Designing an antibody against an Escherichia tail fiber assembly protein

An aspartate in a loop of this Escherichia tail fiber assembly protein meets both halves of our antibody Fv, the heavy domain (VH) and the light domain (VL). Every structure and binding effect described here is computed, not measured.

The target sequence: MINIKNFTPYIPENPPVAWASYLISEDGQDWYECQTQFAEDTYKVAYGSDGIVRSISGDVSALFPLNMSVAEVESLPDGADIDGNWVFDGESVVARTLTAEEWQANAESQRSALISD

The starting Fv: VH: QVQLQQSGPRLVRPSQTLSLTCAISGDSIKNNKVAWSWIRQSPSRGLEWLGRTKLRLVWRNDYAVSVKSRITVNPDTSRNQFTLQLNSVTPEDTALYYCARLFFNQDEGGGSYFDYWGQGTLVTVSS VL: QSALTQPASVSGSPGQSITISCTGTSSGSEGYIFINWYQQHPDKAPKVLLYENNKRASGVSSRFSGSKSGNTASLTISGLQAEDQADYHCSSKKLGAQYVFGGGTKLTVL

Backbone model:
Amino acid sequence: MINIKNFTPYIPENPPVAWASYLISEDGQDWYECQTQFAEDTYKVAYGSDGIVRSISGDVSALFPLNMSVAEVESLPDGADIDGNWVFDGESVVARTLTAEEWQANAESQRSALISD
Amino acid sequence: QVQLQQSGPRLVRPSQTLSLTCAISGDSIKNNKVAWSWIRQSPSRGLEWLGRTKLRLVWRNDYAVSVKSRITVNPDTSRNQFTLQLNSVTPEDTALYYCARLFFNQDEGGGSYFDYWGQGTLVTVSS
Amino acid sequence: QSALTQPASVSGSPGQSITISCTGTSSGSEGYIFINWYQQHPDKAPKVLLYENNKRASGVSSRFSGSKSGNTASLTISGLQAEDQADYHCSSKKLGAQYVFGGGTKLTVL
């Protein structure tokens, strides 16, 4: 199972496409080059340093994991989404458990959205 | 504003090659946030995706399983256009053909959708 | 072949709300994570309404909303207007980069 960590911006020495944006992983892999490692029939999930899943695709070329990591998983739980409620735990995508501070911040954000309406 | 302008013949004989061209204005074919796609529509099959070309270090193509053995999608960077070639056509290939830009929402969710379409070309395959 | 199933037709009166279903959208073995919706008026190319299940494309009225739960995605149109009369297509991507459309739904506004 592929899990390539911490893509950040960089400029290749001789960029094949001069105007494109480039990312390099913590272990030195170029984002465009490493895409060939992913299987076609798997899910690719981009997750942040907090483990929260921010992007999902079956097509790795649809992702641009700026300041994120990318993992390959064979399956997703029913209802998996990019709504901040799902994390990658190192093996699979699982439902996120919120902290008390996150519960309070979420409740205040919902109240603010209703007031501004 | 992005516009896709289609051209090509409207009548093709069985066993021949269907060839269509899609000219792009308002965007570059080298845009690496998109793919350039062909989709057809018929009463019996509805909308049917055929294939795409996209630039990821090199040009990379993906084709629908149903036509994979007969289809080629080619970029032409000098003319800012791309083509469909579908070999060995039969009357079942009679359809309204569209080119479309496939946008990758790569900065967020990773979804993709066809955000700009050509006007369509009705191609009839008959003897 | 594609398993995205839509009703062939739906109808409604001006001002009403209607829902168009797209069935077979489970993310399990088929990999349908995100459902898109396209509107197609007669003799025109499709136009994207919704992407990623419920996000509206630029310029699309808030009368259009979407959801996905279990095996079914839904497009809801509130406050029906005469110009909403069109064909509606759900769409997604299977694993293996295979893009798929539902059979389409003809909406008639009476």

That aspartate is D59. Numbering runs sequentially along each chain. Antibody residues carry a VH or VL label, and unlabelled residues belong to the target. Each mutant is built on and compared with the working design, the best so far.

We begin in CDR-L1, where VL S29 has no steady contact and the backbone of VL G31 hydrogen-bonds to Y43. What happens to binding in the VL S29K+G31K mutant? It likely goes up, and this becomes the working design. VL K29 forms a salt bridge with E74 and bonds to the D41 backbone. VL K31 keeps the Y43 bond, lies against Y43 and L76, and pairs with D78. Lysines probably suit this acidic patch, though neither mutation can be credited alone.

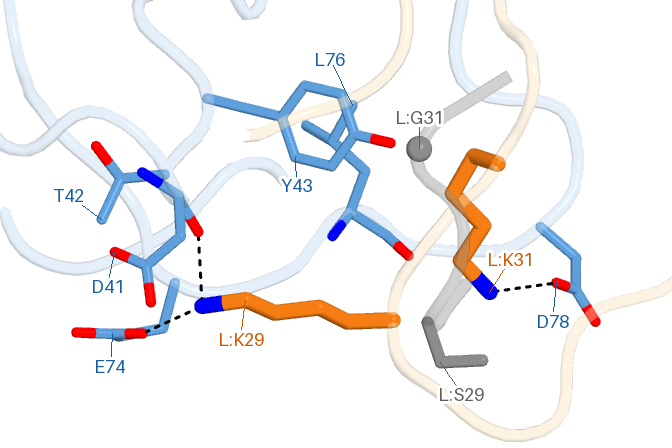
VL S29K+G31K near D41, Y43, E74, L76 and D78, with old side chains gray, new ones orange and target residues blue. These views use one predicted model apiece and draw its polar contacts as dashes; some don't hold up in repeat predictions, and the text doesn't count them.

In CDR-H3, VH G109 bonds backbone to backbone with I56. Is VH G109L a gain or a loss for binding? Seemingly a loss, by prediction. The leucine touches S55 and M68, but its backbone bond moves to S55, and VH E108 loses its own bond there. Glycine may let the loop sit more snugly along the target's strand.

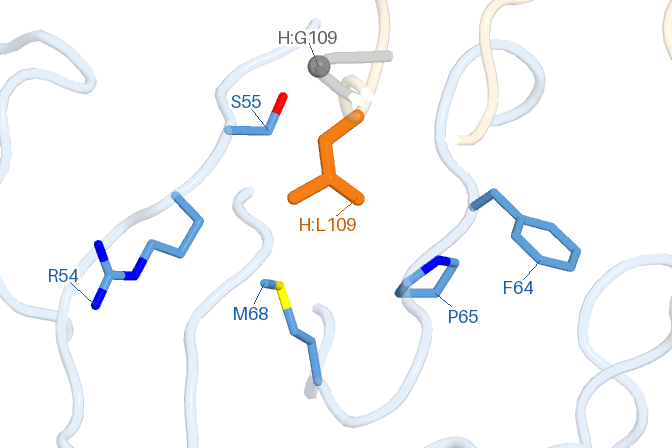
VH G109L near S55 and M68, with the old binder laid onto the new pose.

VH L57 in CDR-H2 rests against P16, Y32 and E33, and VH F104 in CDR-H3 covers S61 and A62. Is VH L57I+F104Q a stronger binder than the working design, or a weaker one? A weaker one is predicted. The isoleucine trades E33 for V17 and Y22, while the glutamine leaves S61 and A62 to hydrogen-bond with D59. Either the altered branching or the missing ring could be responsible.

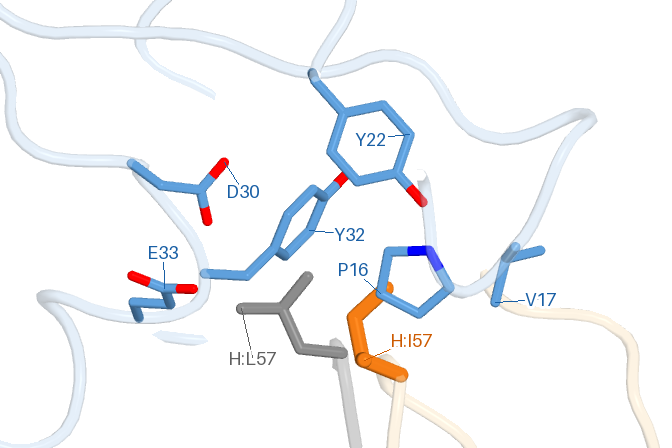
VH L57I among P16, V17, Y22, Y32 and E33.

VL K93 in CDR-L3 leans on D59. What does VL K93E do to target engagement? Much stronger engagement is predicted, and the mutation is kept. The glutamate hydrogen-bonds to S57 and the D59 backbone. Placing one acid beside another looks unpromising, but a carboxylate is a good acceptor for hydroxyl and backbone NH groups, and those bonds may outweigh the repulsion.

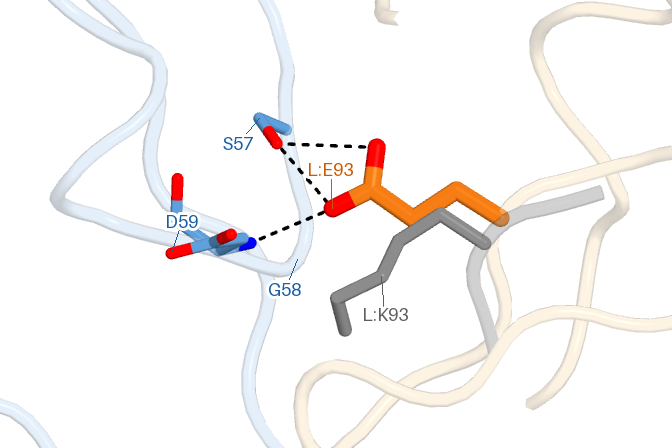
VL K93E beside S57, G58 and D59.

From CDR-H2, VH R52 makes a salt bridge with D59. What happens to binding with VH R52H? It likely goes down. The histidine finds no lasting partner, probably because it is shorter and mostly uncharged. VH K54 picks up a bridge to D59, apparently without making up the difference.

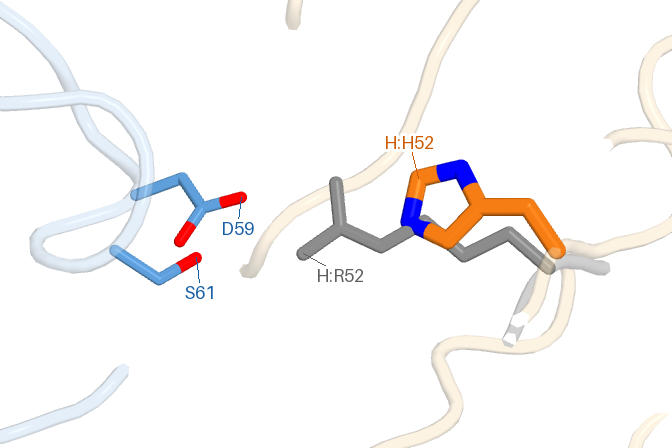
VH R52H near D59 and S61.

Back at VH L57, the leucine sits against P16, Y32 and E33. Would you call VH L57K a gain or a loss? The prediction is a loss. Lysine keeps those neighbors, adds Y22, and forms salt bridges with D30 and E33. Stripping water from a charge among these rings may cost more than the bridges repay.

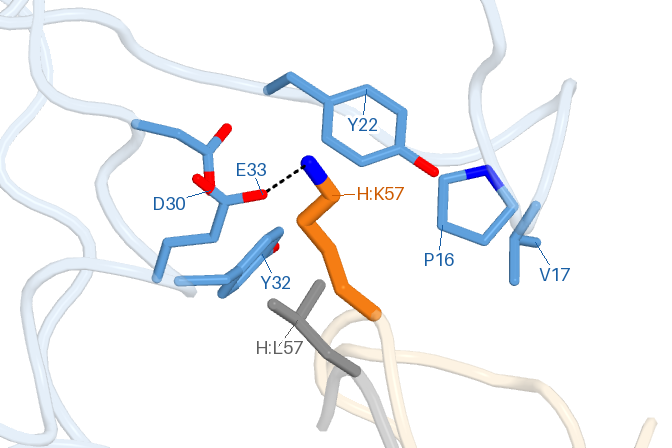
VH L57K among P16, Y22, D30, Y32 and E33.

VH N32 in CDR-H1 touches A20. Does VH N32L make a stronger binder or a weaker one? Neither: predicted binding is equivalent, so the working design stands. The leucine also touches A20, which suggests that this small contact accepts either a polar or a greasy side chain.

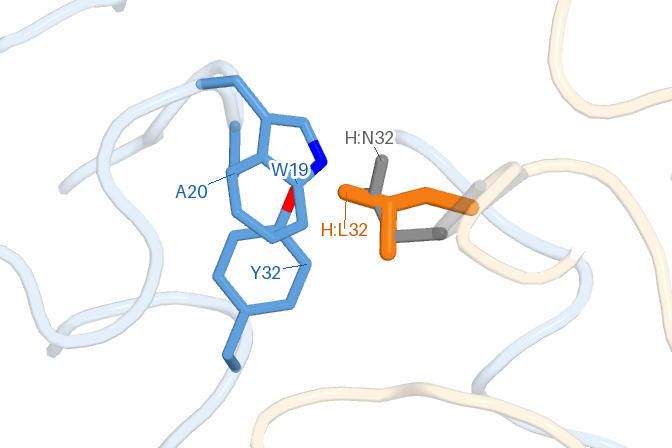
VH N32L near W19, A20 and Y32.

VL K31 engages Y43, L76 and D78, while VL A97 in CDR-L3 only grazes D59. What should VL K31N+A97N do to engagement? Probably nothing, and the pair is set aside. VL N31 loses the salt bridge but keeps the Y43 bond and adds one to the L76 backbone, perhaps a fair exchange. VL N97 just brushes E40, G58 and D59.

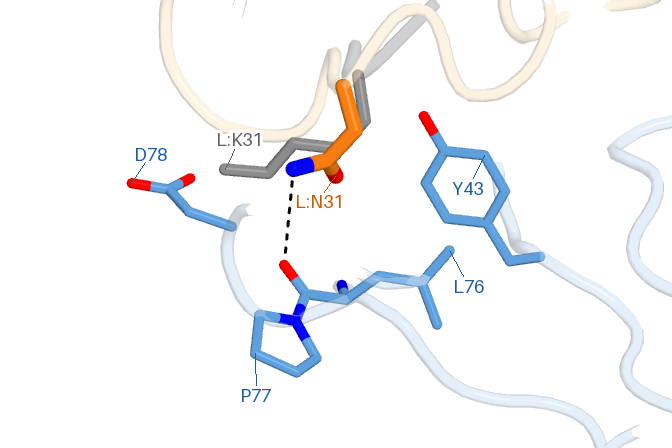
VL K31N beside Y43, L76 and D78.

The next mutant again replaces VL K31, the partner of D78, along with VL Y99, which skims D59 from CDR-L3. What happens to binding with VL K31M+Y99D? It likely falls. Methionine holds on to Y43 but loses L76 and D78, and the aspartate makes no stable contact. The cost could come from those lost contacts, from extra negative charge near an acidic surface, or from both.

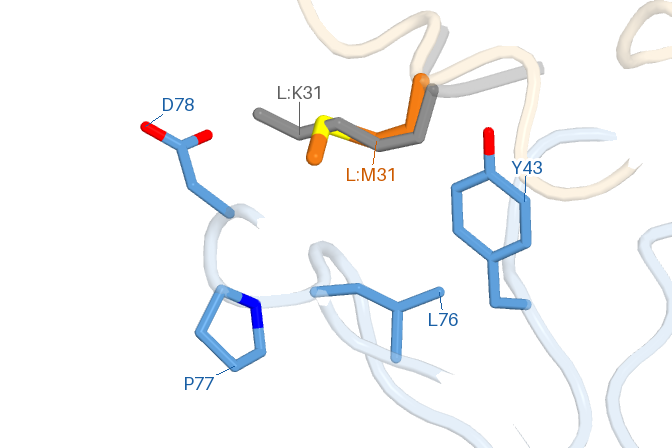
VL K31M beside Y43, L76 and D78.

VH R52 pairs with D59, and VL E93 bonds to S57 and the D59 backbone. Is VH R52K + VL E93R a gain or a loss? A predicted wash, so neither is kept. VH K52 preserves the salt bridge and bonds to S61. VL R93 still bonds to S57 and lies along D59 and A62. Reaching S57 may matter more than charge here, although one mutation could be masking the other.

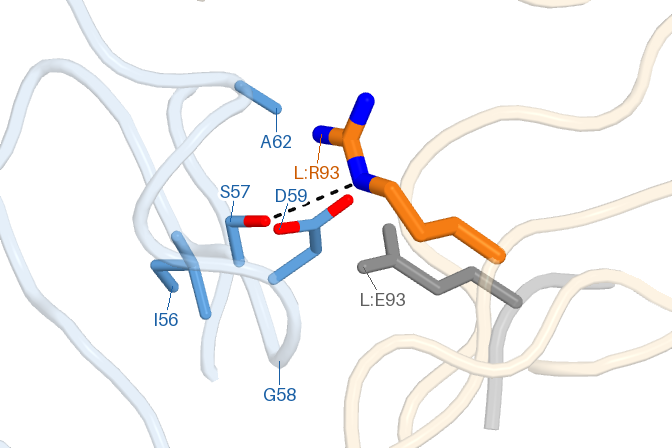
VL E93R near S57, D59 and A62.

The working design still has VH N32 against A20 and VL A97 at the fringe of D59. Is VH N32L + VL A97N stronger or weaker? It is predicted to be stronger, and both mutations carry forward. The leucine now nestles among V17, A20 and Y32, while the asparagine only brushes E40, G58 and D59. Since VH N32L alone was neutral, VL A97N seems to help in this setting. Its faint contacts don't explain how, though a small shift in pose is possible.

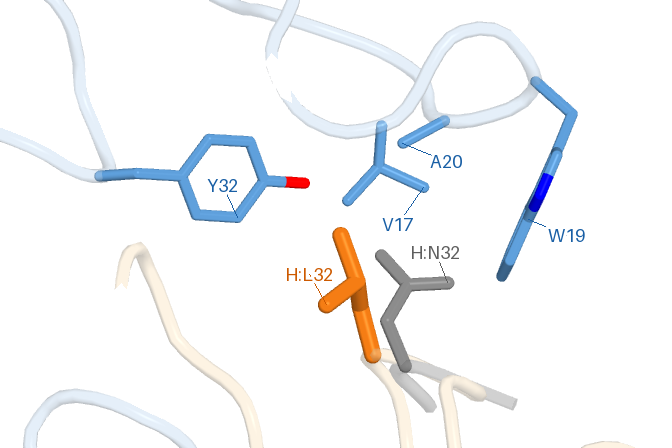
VH N32L among V17, W19, A20 and Y32.

VH R60 in CDR-H2 scarcely reaches T36, and VH G111 in CDR-H3 has no regular partner. What does VH R60T+G111I mean for engagement? Probably no change, and the working design stays. Neither new residue settles against the target, which may be why both are tolerated.

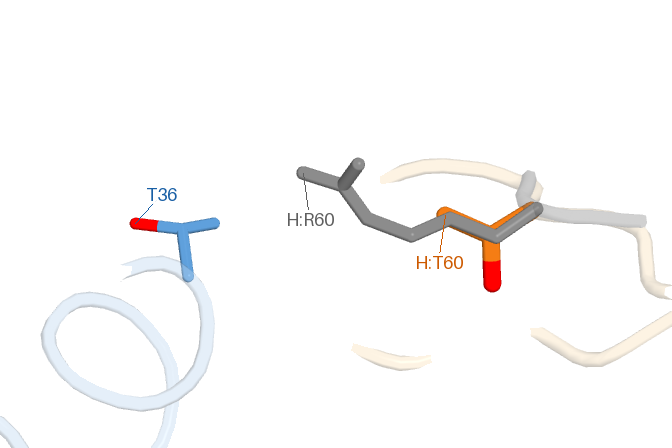
VH R60T near T36.

In CDR-L1, VL K31 contacts Y43, L76 and D78, and VL I33 sits against Y43, I56 and L76. What happens to binding with VL K31Y+I33V? It likely stays put, so the pair is not adopted. The tyrosine keeps the backbone bond to Y43, lies over D78 and G79, and bonds to the G79 backbone. The smaller valine retains only I56. Gains and losses may cancel.

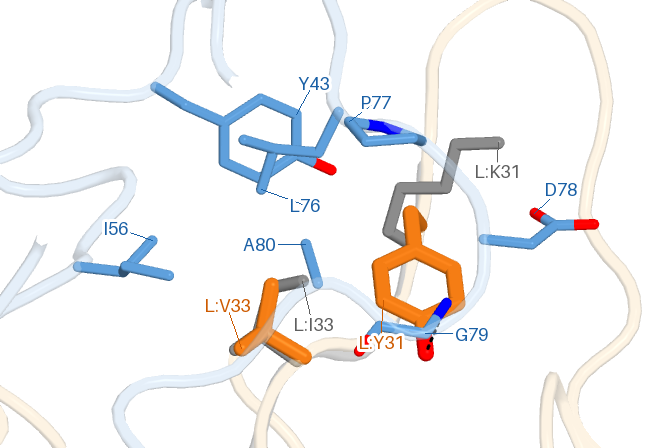
VL K31Y+I33V near Y43, I56, L76, D78 and G79.

VH L55 in CDR-H2 makes glancing contact with V17. Is VH L55I a gain or a loss? Neither is predicted, and the leucine stays. Isoleucine has no steady contact, so there was probably little here to lose.

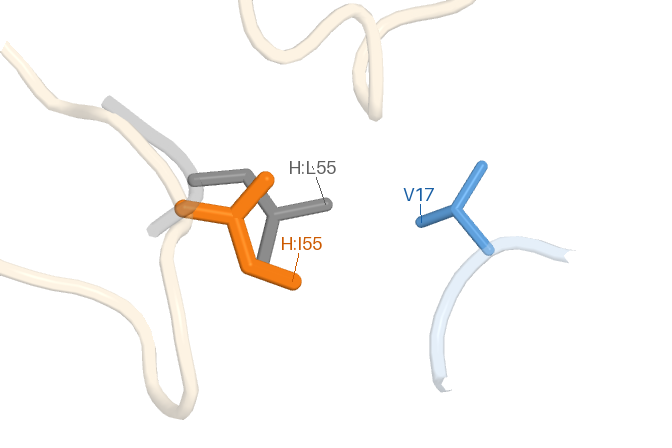
VH L55I near V17.

The best design of the series carries VH N32L and VL S29K+G31K+K93E+A97N. It is predicted to bind far better than the start, and its interface is modelled with confidence.

Its sequence: VH: QVQLQQSGPRLVRPSQTLSLTCAISGDSIKNLKVAWSWIRQSPSRGLEWLGRTKLRLVWRNDYAVSVKSRITVNPDTSRNQFTLQLNSVTPEDTALYYCARLFFNQDEGGGSYFDYWGQGTLVTVSS VL: QSALTQPASVSGSPGQSITISCTGTSSGKEKYIFINWYQQHPDKAPKVLLYENNKRASGVSSRFSGSKSGNTASLTISGLQAEDQADYHCSSEKLGNQYVFGGGTKLTVL

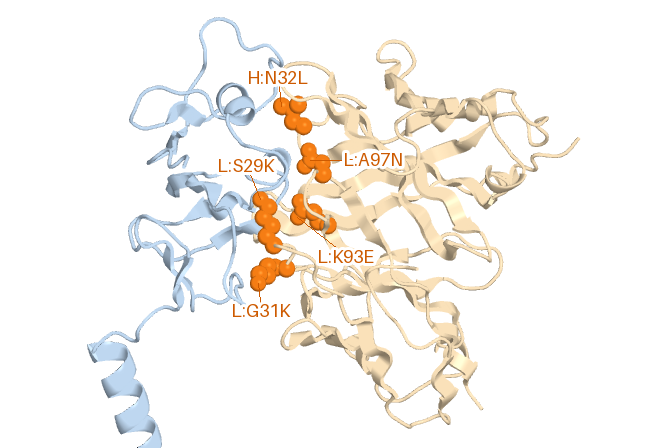
The final complex, with the target pale blue, the binder pale orange and side chains that differ from the start as orange spheres.

So what does this target want? Around D59, the predictions favor a long, positive side chain at VH 52 and a hydrogen-bonding partner for S57 at VL 93, where glutamate gives the largest gain. Along the acidic patch of D41, E74 and D78, they favor lysines at VL 29 and VL 31. Asparagine or tyrosine at VL 31, each bonding to the target's backbone, also holds up in the pairs tried.

Near Y32, the predictions favor leucine at VH 57, and leucine at VH 32 when VL N97 accompanies it. The best model also keeps VH F104 over S61 and A62, and VH G109 against I56. The predictions argue against a bulky leucine at VH 109, histidine at VH 52 and lysine at VH 57, as well as the pairs VH L57I+F104Q and VL K31M+Y99D. Even on this acidic surface, positive charge is expected to help only where the side chain also fits.